# Shaping a minibinder for the NYN domain of N4BP1

The starting design is a helical minibinder of 92 residues that lays its first helix against a strand and neighbouring loops of the RNase NYN domain of human NEDD4-binding protein 1 (N4BP1). Every structure and binding effect described here is computed rather than measured.

Target sequence: LKHIVIDGSNVAITHGLKKFFSCRGIAIAVEYFWKLGNRNITVFVPQWRTRRDPNVTEQHFLTQLQELGILSLTPARMVFGERIASHDDRFLLHLADKTGGIIVTNDNFREFVNESVSWREIITKRLLQYTFVGDIFMVPDDPLGRSGPRLEE

Starting binder: GRKITIHEMQYEFIQIANKINANDPAAIRHLERLIARVKGNGEEVLKKMISLLKILLEAVKPGDPELAAIIRRLLRELKEELKRLRRAERAQ

In silico complex, binder last:
Amino acid sequence: LKHIVIDGSNVAITHGLKKFFSCRGIAIAVEYFWKLGNRNITVFVPQWRTRRDPNVTEQHFLTQLQELGILSLTPARMVFGERIASHDDRFLLHLADKTGGIIVTNDNFREFVNESVSWREIITKRLLQYTFVGDIFMVPDDPLGRSGPRLEE
Amino acid sequence: GRKITIHEMQYEFIQIANKINANDPAAIRHLERLIARVKGNGEEVLKKMISLLKILLEAVKPGDPELAAIIRRLLRELKEELKRLRRAERAQ
Repeated sequence: LKHIVIDGSNVAITHGLKKFFSCRGIAIAVEYFWKLGNRNITVFVPQWRTRRDPNVTEQHFLTQLQELGILSLTPARMVFGERIASHDDRFLLHLADKTGGIIVTNDNFREFVNESVSWREIITKRLLQYTFVGDIFMVPDDPLGRSGPRLEE
Repeated sequence: GRKITIHEMQYEFIQIANKINANDPAAIRHLERLIARVKGNGEEVLKKMISLLKILLEAVKPGDPELAAIIRRLLRELKEELKRLRRAERAQ
């Protein structure tokens, strides 16, 4: 089975309709791949999202992901008073490069497409776009190949 | 519309659903364009699109009756197209 690298911030904000960081959205996405039999899952979430914050909803799901051993917390990276854009994107790309995995995100990573041949390959061929219809997480049936079946092949 | 693969259709549906979630006014036009492309295709594409529209309808019904009405119309159109295709296949 392919390594599933989940862009936690992208998924949580999408499920939270750009109003909240919804940890339940991350849990739903993990459950989707878990039910397909995939246990090779890594979720990246910025470390500061584990602090008490009214914009982070259902934070207990992060604890559950930690207990499953699949949560990776990324370090905070701020330029005085401002969040540095796309810091987690490099962690996602480095891990997918190392493992041959796919990245679950709606980000297109345009700013990284010319950084290396391997990252260009990931950005063009190994991003898995998704949506939520309510609490139903959806991806294309054949995200990685011509008429191929699901992610596990 | 020209032929569309299942993968292309699902990709377009993902984009449409994300537009709906973001309250993007282009979502309805995008959905109608996708349905027009789907009508020129075979039974498997039609059945999959009908399934996706049923899921979408259930999610939008409580909060967006105008969009729900559009989705119901598009469902009727696809179901009639599927019936026409099945009749044509039996006649061969």

On binder helix 1, I14 nestles among target Y130, T131, M138, V139 and P140. To either side, binder Q10 hydrogen-bonds to target D141, and binder N18 to target Y130 and T131. Helix 3 adds nonpolar contacts with target V133 and M138. All mutations are in the binder, and each variant is built on and compared with the current lead, the best design so far.

## Helix 4 and the target strand

What does R76I+K79Y do to the starting design? The predicted effect is negative. Neither helix 4 position holds a steady target contact before or after. Binder I55 loses its contact with target M138, but the interface offers no clear explanation.

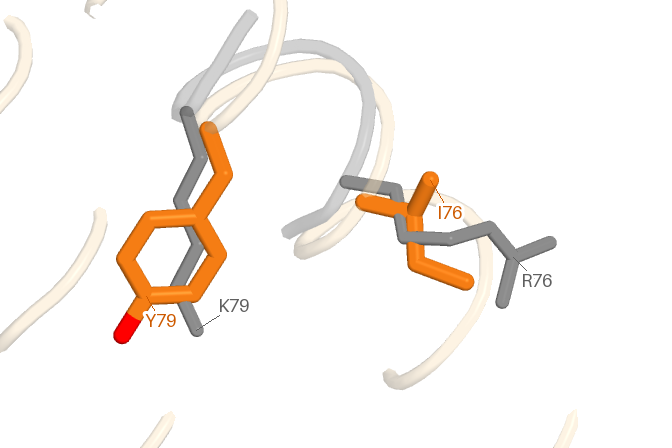
R76I+K79Y, with old side chains in gray and new ones in orange; target residues, blue in close-ups, are too distant to appear here. Here and below, any dashes link polar atoms that lie close in one sampled model; a bond that most other predictions lack is treated as absent in the text.

How does N18Q+A26G+R86Y fare? It is expected to be a far weaker binder, and no reliable bound arrangement emerges. Of the replaced residues, only N18 engages the target, bonding to T131 and the backbone of Y130. Glutamine keeps the amide but adds a methylene, so it may overshoot those partners.

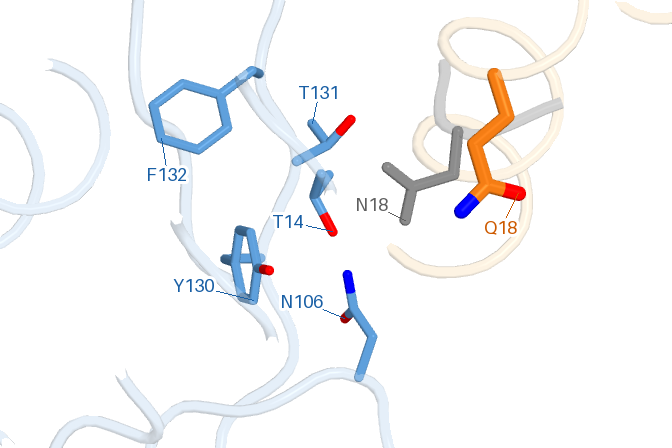
N18Q beside target T14, N106, Y130, T131 and F132.

What about N18Q+A26G+R72K+R86Y? Predicted binding is again greatly reduced, with no dependable placement. R72K is a conservative swap at a position without steady target contact, so the shared mutations remain the likely cause. The starting design is still the current lead.

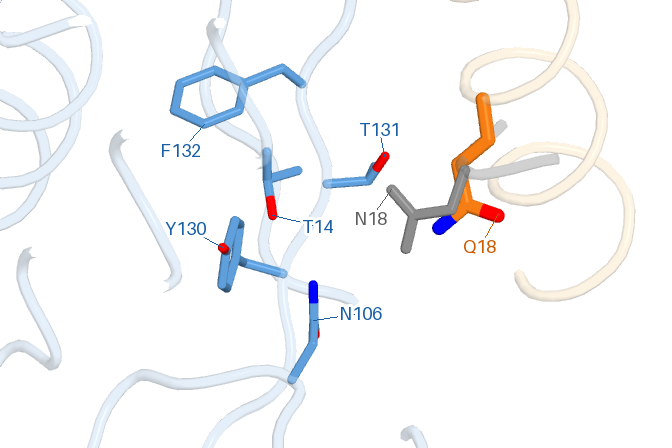
The N18Q site of this variant, with target Y130, T131 and F132 nearby.

Where does L75A+K79Y+R86Y take us? It is predicted to be slightly beneficial and becomes the current lead. None of these helix 4 positions contacts the target steadily in either form, leaving the gain unexplained. Binder I55 again parts from target M138, so that loss alone probably does not account for the first variant's result.

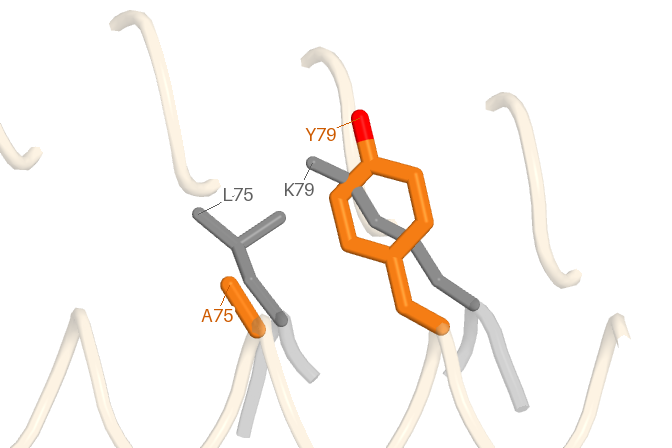
L75A+K79Y, with no target residue near enough to show.

What happens with P62A+R76I? The pair is predicted to boost binding and is carried forward. Position 62 stays out of contact, but where R76 had no steady partner, I76 rests against target V133 and I136, a good match for a branched hydrocarbon. The binder shifts, and its R72 takes over from I55 against target V133. Since R76I also appeared in a losing variant, any benefit seems to depend on the surrounding sequence, perhaps including the loss of proline.

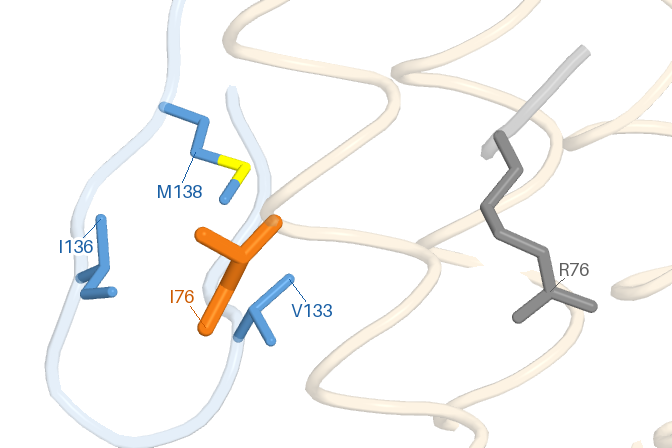
R76I near target V133, I136 and M138, with the old binder overlaid on the new placement.

## Helix 1 from strand to loop

How does H7S+A17V+N18Q+R29Q compare? Its predicted effect is strongly negative, and the binder cannot be placed with confidence. In the current lead, H7 bonds to the backbone of target D141 and D142, A17 and N18 meet target T131, and R29 has no steady partner. N18Q recurs with different companions and the same result, which casts suspicion on it without isolating it.

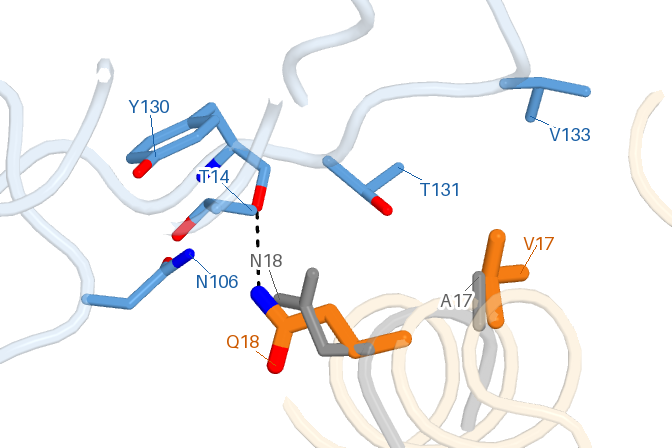
A17V+N18Q among target T14, N106, Y130, T131 and V133.

What would you expect from I14T+A17H+Y86R+R90Y? Predicted binding is reduced. The binder sits differently, and none of the new residues holds a steady contact. Gone are the broad packing of I14, the contact of A17 with target T131, and the hydrogen bond and salt bridge that Y86 and R90, respectively, make with target D142 in the current lead. A small polar threonine and a bulky histidine may fit the strand poorly, though the helix 4 losses could matter too.

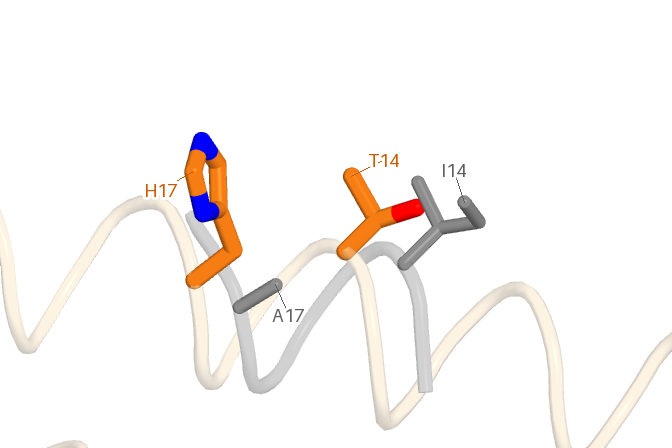
I14T+A17H, with the old binder overlaid on the new placement and no target residue in range.

And H7S+A17V+E43D+A88K? This variant is expected to be a stronger binder and becomes the current lead. S7 hydrogen-bonds to target D142 in place of histidine's backbone bonds, while V17 offers target T131 more nonpolar surface than alanine. Positions 43 and 88 remain out of contact. As the binder shifts, its Y11 gains target Q129 and G145 and its K83 bonds to the backbone of target V139, although R90 loses its salt bridge. No single mutation can take the credit, but H7S and A17V now look less likely to have caused the earlier setback.

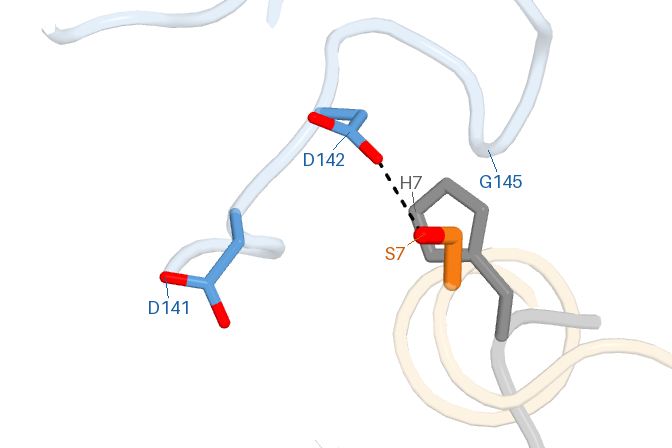
H7S next to target D141, D142 and G145.

## The loop around target P140 and D141

What follows from Q10H+Y11H+K83Y? The combination is predicted to diminish binding sharply. The binder adopts another position, with all the new side chains disengaged. Previously, Q10 bonded to both backbone and side chain of target D141, K83 formed a salt bridge with that aspartate, and Y11 lay against target Q129, L144 and G145. Rings at positions 10 and 83 may be unable to reproduce this polar grip.

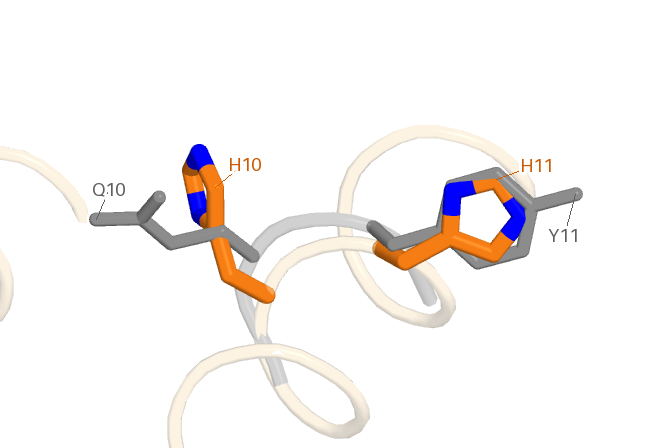
Q10H+Y11H, with the old binder superimposed on the new placement and no target residue close enough to draw.

How does the interface respond to I14H+A75M+Y86N? These mutations are predicted to be highly deleterious. H14 still reaches target M138 and V139 and adds a hydrogen bond to target T131, but loses target Q129 and Y130 as the binder shifts. N86 bonds to target D141 but gives up D142, while position 75 goes from grazing the target to no steady contact. Burying a polar imidazole in place of isoleucine may cost more than a new hydrogen bond repays.

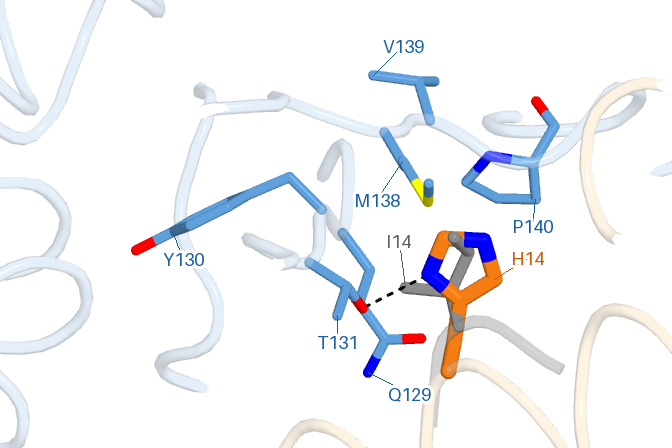
I14H amid target Q129, Y130, T131, M138, V139 and P140.

What of Q10R+Y11W+Y79A? We get what is expected to be a much weaker binder, with no trustworthy placement. Arginine might seem suited to acidic target D141, but it lacks the shape and hydrogen-bond acceptor of glutamine. Tryptophan may crowd the loop, and alanine removes the ring and hydroxyl of Y79, which in the current lead covers target M138 and bonds to the backbone of target V139. Any of these could contribute.

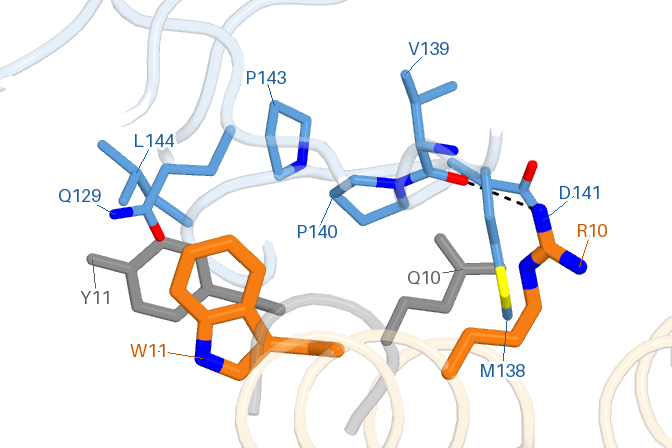
Q10R+Y11W facing target Q129 and loop residues including P140, D141 and L144.

Which way does Y11H+I14V+Q15E go? Predicted binding is greatly reduced, even though H11 bonds to the backbone of target D142, G145 and R146. The shorter V14 no longer reaches target M138 and V139, and E15 touches target Q129 without the hydrogen bond Q15 made. Thinner central packing and a new charge plausibly outweigh the added bonds.

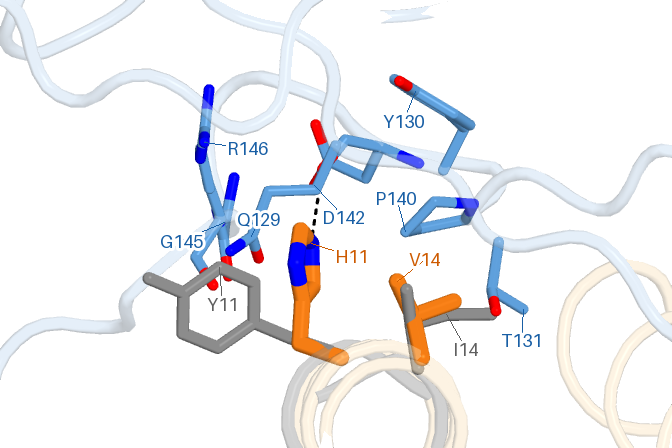
Y11H+I14V with target Q129, Y130, T131, P140, D142, G145 and R146.

What does E8H+Q10K bring? The predicted effect is strongly negative, leaving no convincing bound structure. Binder E8 only brushes target G145, whereas Q10 is closely engaged with target P140 and D141. Losing the glutamine is therefore the likelier cause, and positive charge seems a poor substitute for its amide.

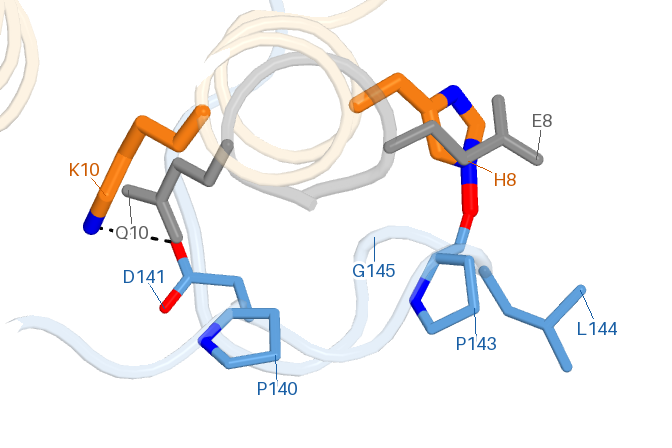
E8H+Q10K beside target P140, D141, P143, L144 and G145.

How about S7H+Y11H? Predicted binding is essentially unchanged, and the current lead stays. H7 recovers its bonds to the backbone of target D141 and D142. H11 exchanges tyrosine's contacts for packing against target P140 and a bond to the backbone of target P143. Elsewhere, binder E89 and R90 gain salt bridges while K83 loses some contacts. The earlier losses involving Y11H may thus owe more to its companions, although compensation here is possible.

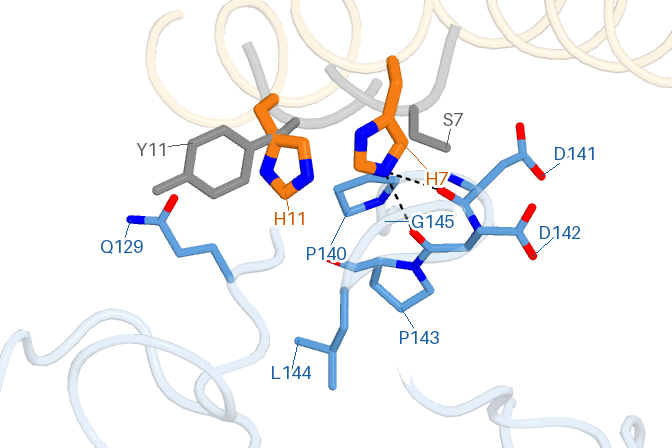
S7H+Y11H alongside target Q129 and the loop from P140 to G145.

## The whole interface

The best design carries H7S+A17V+E43D+P62A+L75A+R76I+K79Y+R86Y+A88K. It is expected to be a far stronger binder than the start, and its interface is modelled with confidence.

Final binder: GRKITISEMQYEFIQIVNKINANDPAAIRHLERLIARVKGNGDEVLKKMISLLKILLEAVKAGDPELAAIIRRLAIELYEELKRLYRKERAQ

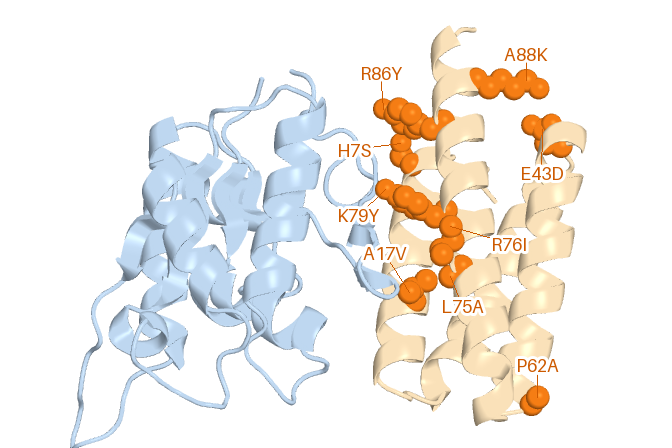
The final complex, with the target in pale blue, the binder in pale orange and side chains that differ from the start as orange spheres.

So what does this target want? The predictions favor a nonpolar isoleucine at binder position 14, spanning target Y130, T131 and M138, flanked by amides of the appropriate length: Q10 for target D141, N18 for target Y130 and T131, and probably Q15 for target Q129. Binder positions 7 and 11 appear more accommodating, and valine fits at 17.

On helix 4, the favored design sets hydrophobic I76 against target V133, I136 and M138, tyrosines at 79 and 86 for both packing and hydrogen bonding, and positive K83 beside target D141.

Because the mutations came in groups, these preferences remain inferences. The predictions disfavor variants that lengthen binder N18, replace Q10 with histidine or a basic residue, or make I14 smaller or polar, even when new hydrogen bonds appear.